Nanobody swaps against ribosomal protein uL29

The target is large ribosomal subunit protein uL29 from Thermoprotei: MKADEIRKMNVEERLKKLEELRLELAKLRLQAKMGLLKDTARVKNIRRDIARILTVMNEERRKVKVKT

The starting nanobody, numbered sequentially rather than by an antibody scheme: EVQLVESGGGVVQPGGSLRLSCAASGFTIRYANMYWYRQAAGIERELIASIWYEGDTDYADSVKGRFTISRDNSENTMYLQMNSLRAEDTGLYYCVKVDYWSNSGGEWILEVHWGQGTLVTVSS

Structure prediction before any mutation:
């Protein structure tokens, strides 16, 4: 998922996506502990997408404090 | 349509407590970042408390330790518990929802929804 796609989402869309990715990450981590994980690159990609979403959410928090 | 309706304001003596409510409609509070602002006569609106989607909270130094922001996702309602109230806490208290995104031209949009406010008067 590209950073531009995340930036065009509203807050609800980002948070729903974040919840979805965190659930998938938890599932993949369990598969890895059991020796069943096939797509190890997916874990890295999910972590990167989560970090990008959180970065954009933090920009909102900073903007709200400054504007008001 | 986003609507925010504050309630629970009133007159209270210094040292007293009040609980403000903000009933939200037109969006799901679970997937929003929510804020309390207040405005005393003759001054600018002040951000006093925020609650983020994961339950992370932040407070202005002037209210830290005395006020607690919370929400009940099943009731789609945000709260502000105000303890140890002081005369300087008198003002109009607003519930606020903020949305933030980039438009197709790359411009950041900050959309702010305000409630009508609920009056808190702390009289000595």
């Amino acid at each position: 998922m590209k950073a531009d796609e995340i930036r065009k989402m509203n807050v609800e869309e980002r948070l729903k996506k974040l919840e979805e990715l965190r659930l998938e990450l938890a599932k993949l981590r369990l598969q890895a502990k059991m020796g069943l994980l096939k797509d190890t690159a997916r874990v890295k990609n999910i972590r990167r997408d989560i970090a990008r979403i959180l970065t954009v959410m933090n920009e909102e928090r900073r903007k709200v404090k400054v504007k008001t | 349509e986003v609507q925010l309706v504050e309630s629970g304001g009133g007159v209270v003596q210094p040292g007293g407590s009040l609980r403000l409510s903000c009933a939200a409609s037109g969006f799901t509070i679970r997937y929003a970042n929510m804020y309390w602002y207040r405005q005393a006569a003759g001054i600018e609106r002040e951000l006093i408390a925020s609650i983020w989607y994961e339950g992370d909270t932040d407070y202005a130094d002037s209210v830290k330790g005395r006020f607690t922001i919370s929400r009940d996702n099943s009731e789609n309602t945000m709260y502000l518990q105000m303890n140890s109230l002081r005369a300087e806490d008198t003002g109009l208290y607003y519930c606020v929802k903020v949305d933030y995104w980039s438009n197709s031209g790359g411009e950041w949009i900050l959309e702010v929804h305000w409630g009508q406010g609920t009056l808190v008067t702390v009289s000595s």

All structures and binding outcomes here are computed predictions, not measurements.

The binder's Y53, in CDR2, rests against target L15, L18, L54 and M57. Is Y53V an improvement or a regression over the starting design?

Prediction: A regression, with no reliable placement on the target. Valine is probably too short to cover this hydrophobic patch. The starting design remains the current lead until a mutant beats it.

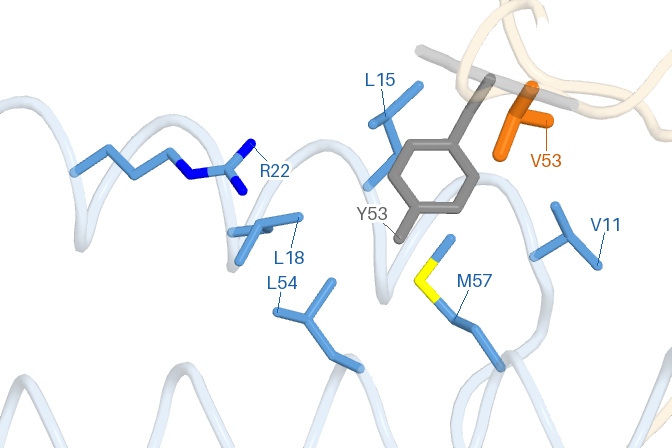
Y53V near target L15, L18, L54 and M57, with the old side chain gray, the new one orange and target residues blue. Each close-up shows one of several predicted models, with close polar atoms joined by dashes; only those that persist from model to model count as bonds in the text.

In CDR1, Y31 touches target E12, L15, K16 and E19, hydrogen bonding to E19. Is Y31N a good idea or a bad one?

Prediction: A bad one; expected binding drops sharply. The mutant's pose is uncertain, but small, polar asparagine likely cannot replace the ring's broad surface.

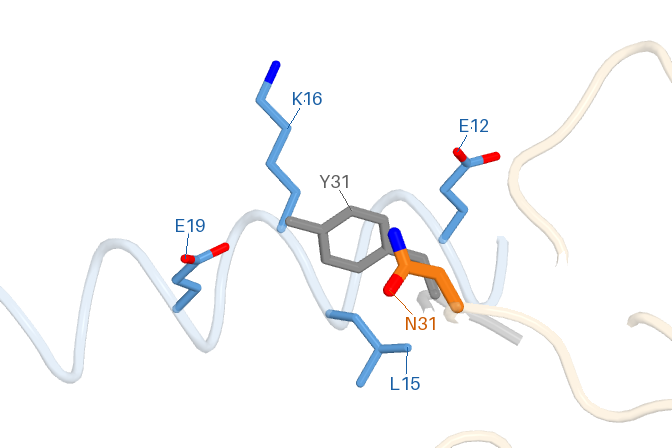
Y31N beside target E12, L15, K16 and E19.

V98, in CDR3, lies against target E60 and V64. Would V98I be preferred over the current lead?

Prediction: No; neither is modelled to bind better. Isoleucine keeps V64 but leaves E60, while binder N33 loses its hydrogen bond to target E60 and binder Y37 its packing against target T68. Either branched hydrophobic residue seems acceptable.

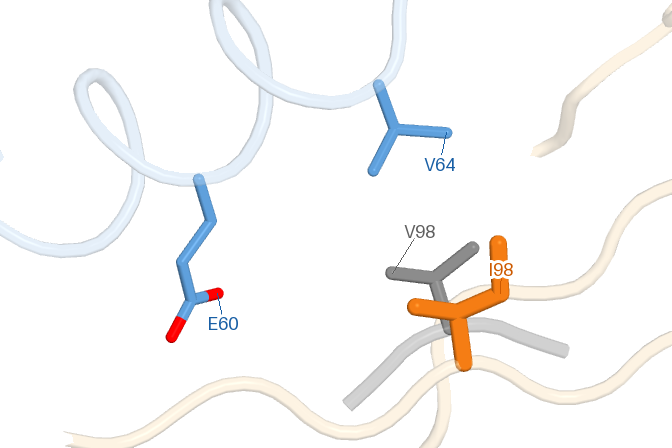
V98I with target E60 and V64.

Y31F removes the hydroxyl from the binder tyrosine that hydrogen bonds to target E19. Is it an improvement or a regression?

Prediction: Neither; it performs on par. Phenylalanine keeps target E12, L15 and K16 but loses E19, and binder Y53 slips off target L18. Set beside Y31N, this suggests the ring matters more than the hydrogen bond.

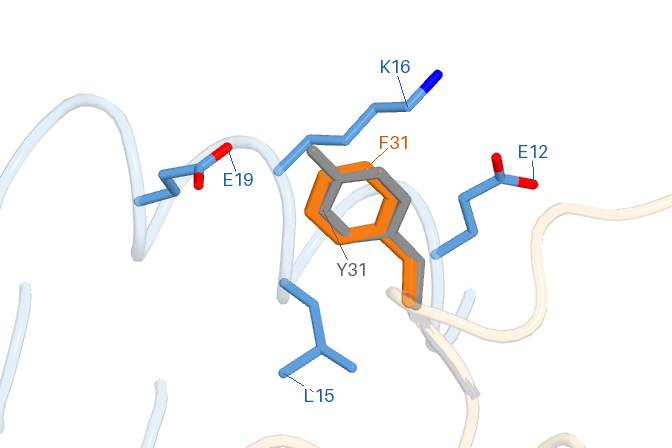
Y31F beside target E12, L15, K16 and E19.

Binder R30 forms a salt bridge with target E19, while W101 in CDR3 only grazes target R7 through N10 and R14. R30K/W101P: good idea or bad?

Prediction: Bad; computed binding falls steeply, and no dependable pose emerges. Proline may distort CDR3, or lysine may bridge less well, but their effects cannot be separated.

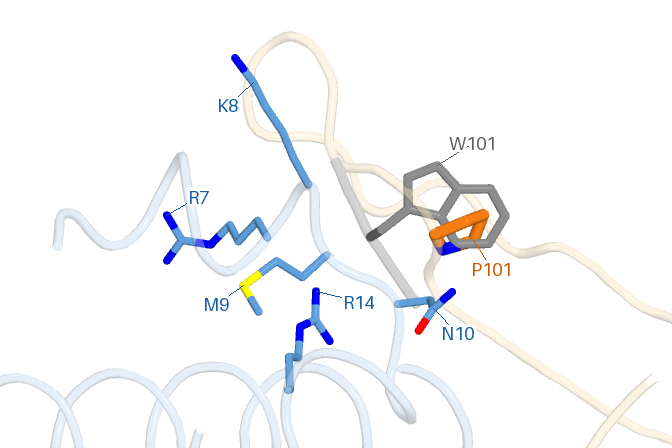
W101P near target R7, K8, M9, N10 and R14.

I109, in CDR3, makes no lasting contact with the target. Would I109K be preferred over the current lead?

Prediction: No, the lead is expected to bind better. The mutant's placement is uncertain, and the contacts do not explain the loss.

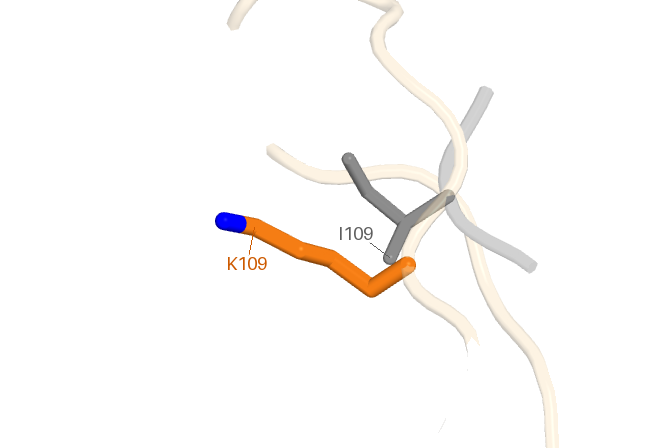
I109K, with no target residue close enough to draw.

Binder T28 brushes target E12, and binder D99 touches target V11 and hydrogen bonds to its backbone. Is T28N/D99N an improvement or a regression?

Prediction: A regression, without a clear pose. Neutral asparagine may accept that hydrogen bond less well than aspartate, though T28N could also contribute.

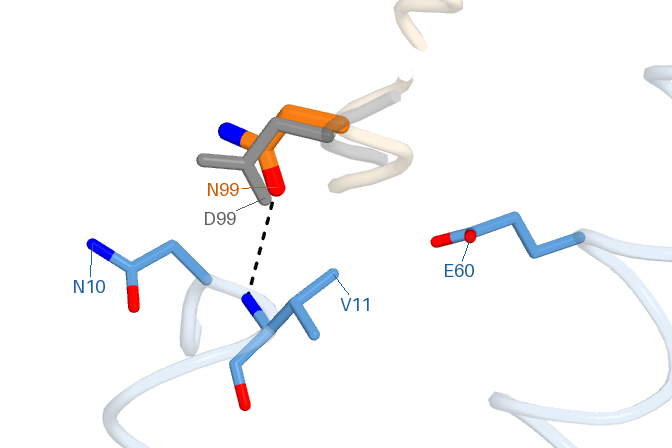
D99N with target N10, V11 and E60.

In CDR3, D99 holds the backbone of target V11, while S102 touches target R7 and bonds with it backbone to backbone. Is D99S/S102D a good idea?

Prediction: No, modelled binding drops heavily, and the complex is unresolved. Serine may not reach V11, or aspartate may upset the backbone pairing despite R7's opposite charge.

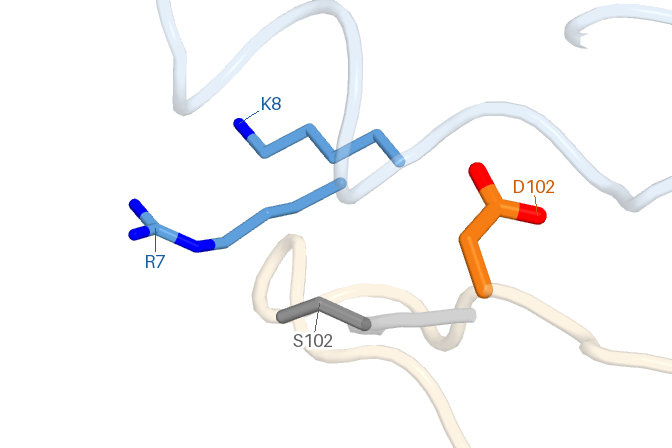
S102D near target R7 and K8, with the mutant laid onto the earlier design's pose.

Y100, in CDR3, leans on target E59, E60 and K63, and its backbone hydrogen bonds to target R14. Would Y100E be preferred?

Prediction: No, the lead is computed to bind far better, and the mutant finds no convincing pose. Glutamate removes the ring and probably meets repulsion from E59 and E60.

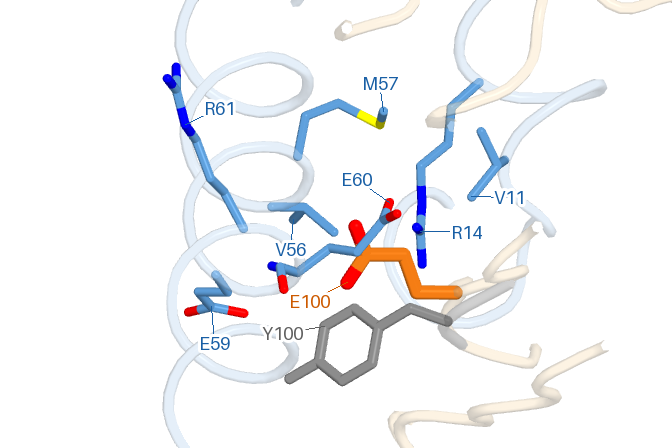
Y100E laid onto the earlier design's pose, near target R14, E59, E60 and R61.

L110, further along CDR3, touches target K67. Is L110M an improvement or a regression?

Prediction: Neither; the two are on par. Methionine meets target K63 and V64 instead, apparently trading one nonpolar contact surface for a comparable one.

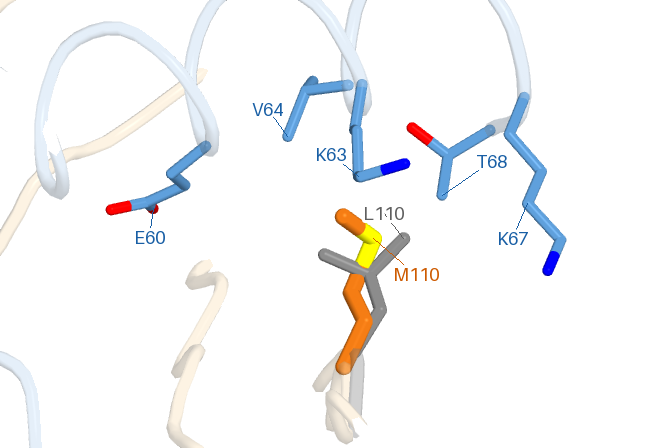
L110M among target K63, V64, K67 and T68.

D99G/L110E replaces the binder residues that meet target V11 and K67, respectively. Good idea or bad?

Prediction: Bad; expected affinity falls a long way, with no trustworthy pose. Glycine has no side chain for hydrogen bonding, and glutamate may pack poorly where leucine sits. Either could be responsible.

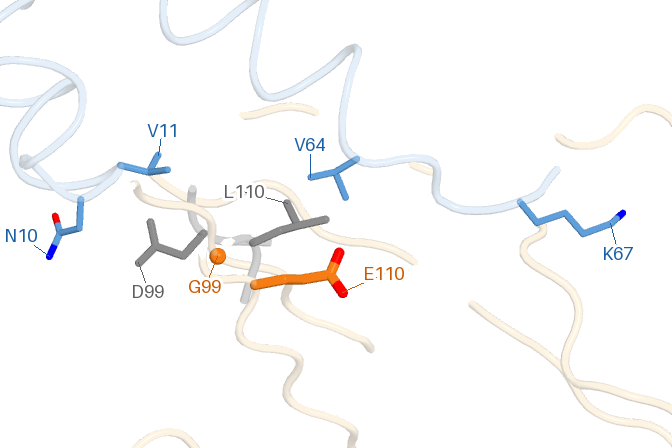
D99G/L110E with target N10, V11, V64 and K67.

W108, in CDR3, lies against target R7 and V56. Would W108F be preferred over the current lead?

Prediction: Yes, it is modelled to bind far better and becomes the lead. Phenylalanine sits against target E60, K63 and V64. Binder D99 gains a hydrogen bond to target N10, binder W101 also meets N10, and binder Y100 reaches V64. Binder N33 and V98 lose their links to E60, as Y35 does to V64. The smaller ring plausibly lets CDR3 settle more snugly along the helix.

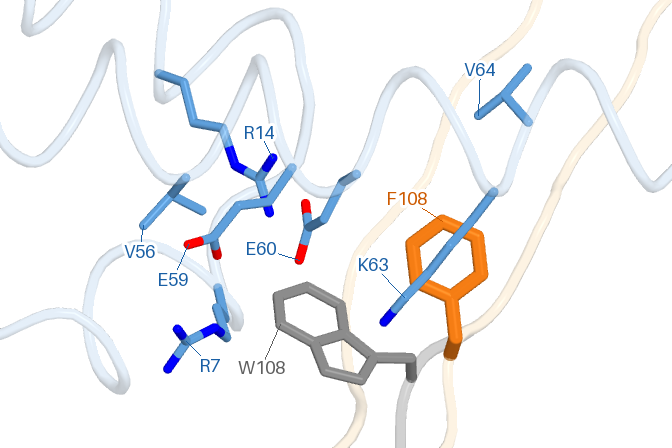
W108F with target R7, V56, E60, K63 and V64.

Binder W52 rests on target R61, and binder D99 now hydrogen bonds to target N10 and the V11 backbone. Is W52Y/D99I an improvement or a regression?

Prediction: A large regression, leaving the pose in doubt. Isoleucine's side chain cannot make those bonds, and tyrosine offers R61 less surface; both may contribute.

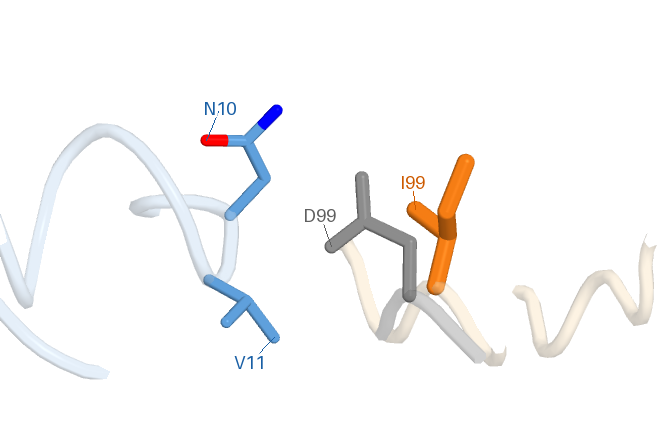
D99I near target N10 and V11, laid onto the earlier design's pose.

Binder Y53 still covers target L15, L18, L54 and M57. Is Y53K a good idea or a bad one?

Prediction: A bad one; computed binding drops sharply, with no settled placement. This greasy patch probably resists burying a charge and, given Y53V, seems to favor a broad ring.

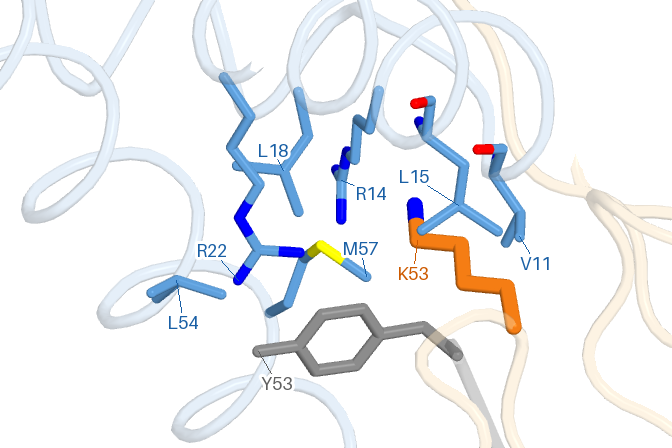
Y53K laid onto the earlier design's pose, near target L15, L18, L54 and M57.

Binder Y31 lies along target E12, L15, K16 and E19, and binder W52 against target R61. Would Y31D/W52Y be preferred?

Prediction: No, the lead is expected to bind far better. The mutant has no reliable pose. Aspartate between two target glutamates looks unfavorable, and losing the ring echoes Y31N, but W52Y's share is unknown.

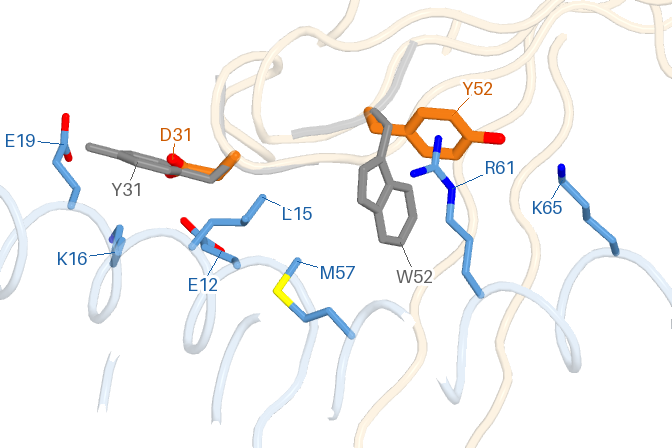
Y31D/W52Y laid onto the earlier design's pose, near target E12, L15, E19 and R61.

In the current lead, Y100 touches target V11, R14, E60 and V64. Is Y100V an improvement or a regression?

Prediction: A large regression, and the complex is poorly defined. With both valine and glutamate faring badly, the position probably needs the reach of a large ring.

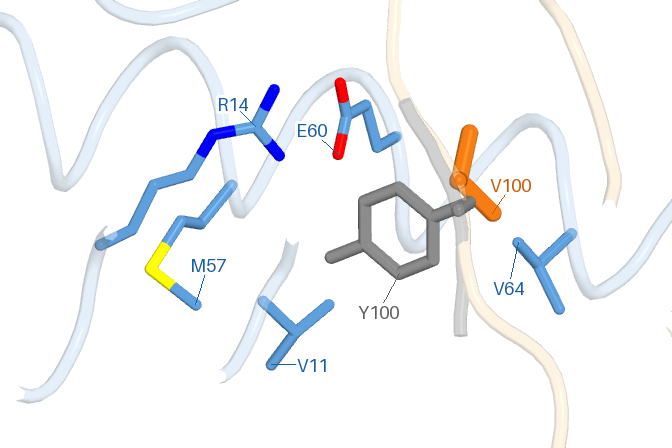
Y100V among target V11, R14, E60 and V64.

In CDR2, E54 forms a salt bridge with target R22, while D56 now only skims target R61. E54A/D56N: good idea or bad?

Prediction: Good; modelled affinity rises, and both swaps join the lead. Neither new residue holds a steady target contact, so contacts do not explain the gain, and neither swap can be credited alone.

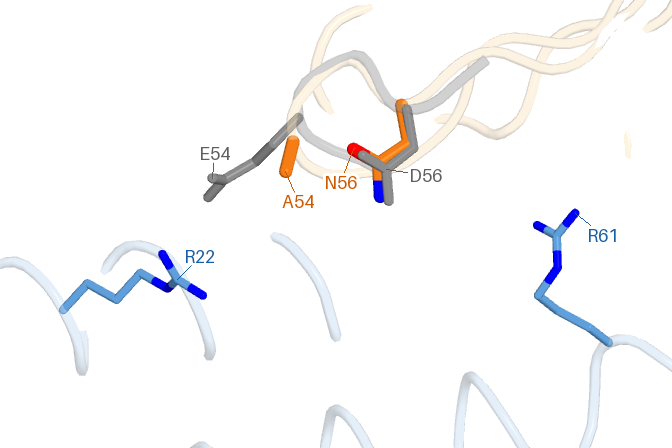
E54A/D56N with target R22 and R61.

The binder's A54 has no consistent partner on the target. Would A54D be preferred over the current lead?

Prediction: No; neither is expected to bind better, so alanine stays. Aspartate forms a salt bridge with target R61, binder W52 and F108 gain contact with target V64, and F108 reaches target K67. Binder Y37, R45 and D99 lose packing against target V66, T68 and V11, respectively, perhaps cancelling the benefit.

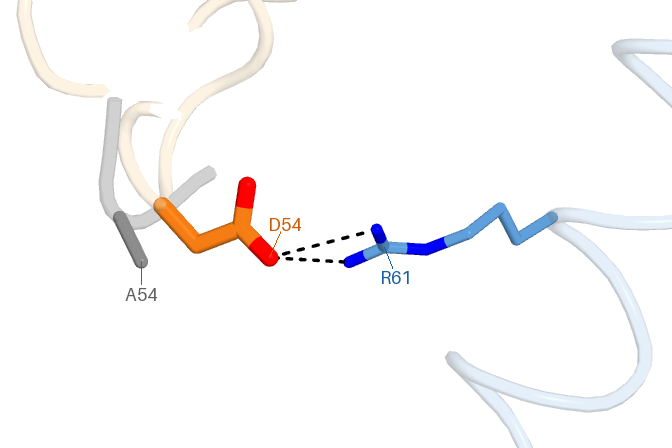
A54D near target R61, with the old binder laid onto the new pose.

V112, late in CDR3, touches target V66. Is V112K an improvement or a regression?

Prediction: An improvement, and it is carried forward. Lysine hydrogen bonds to the backbone of target K67 and touches target T68. Binder Y35 also meets T68, binder Y37 bonds to its backbone, and binder W52 gains target V64. Binder Y31, Y37 and R45 lose packing against target E19, V66 and T68, respectively. The long, positive side chain likely helps secure the target's C-terminal end.

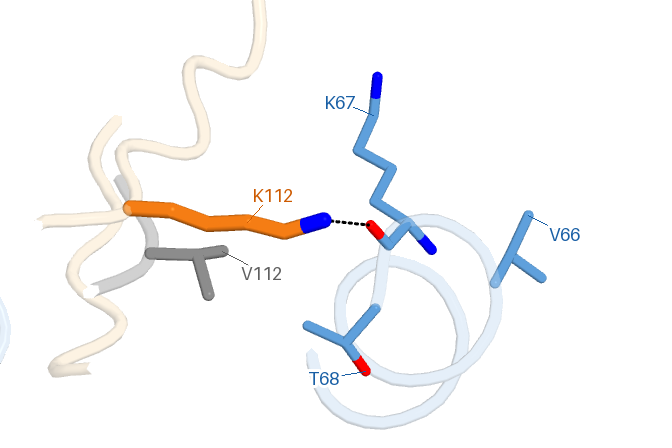
V112K with target V66, K67 and T68.

The best design overall carries E54A/D56N/W108F/V112K, has a confidently modelled interface and is predicted to bind far better than the start: EVQLVESGGGVVQPGGSLRLSCAASGFTIRYANMYWYRQAAGIERELIASIWYAGNTDYADSVKGRFTISRDNSENTMYLQMNSLRAEDTGLYYCVKVDYWSNSGGEFILEKHWGQGTLVTVSS

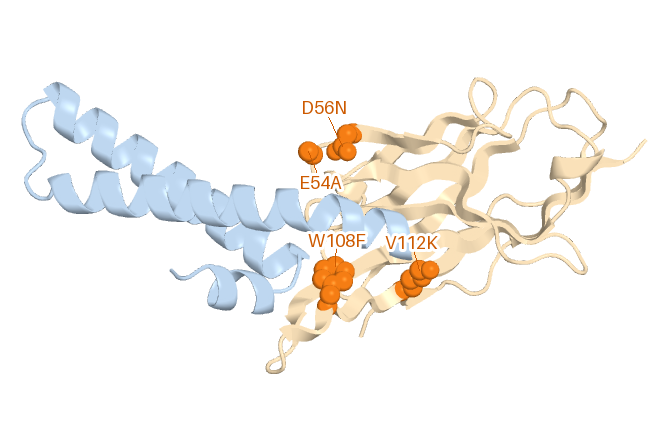
The final complex, with the target pale blue, the binder pale orange and side chains that differ from the start as orange spheres.

Against this target, the predictions favor aromatic rings on the helices: tyrosine or phenylalanine at binder position 31 for target E12, L15 and K16, tyrosine at 53 for target L15 and M57, and tyrosine at 100 for target V11, E60 and V64. At binder position 108, they strongly prefer phenylalanine to tryptophan.

They also favor polar contacts with the target's backbone, most clearly from lysine at binder position 112. Binder D99 and S102 make such bonds too and look worth keeping, although they are only changed in paired swaps. The binder's neutral A54/N56 pair beats the original acidic one, while isoleucine at 98 and methionine at 110 are tolerated without gain.

The predictions argue against small or charged replacements for the binder's rings at 31, 53 and 100, against lysine at 109, and against assuming that an added salt bridge will help.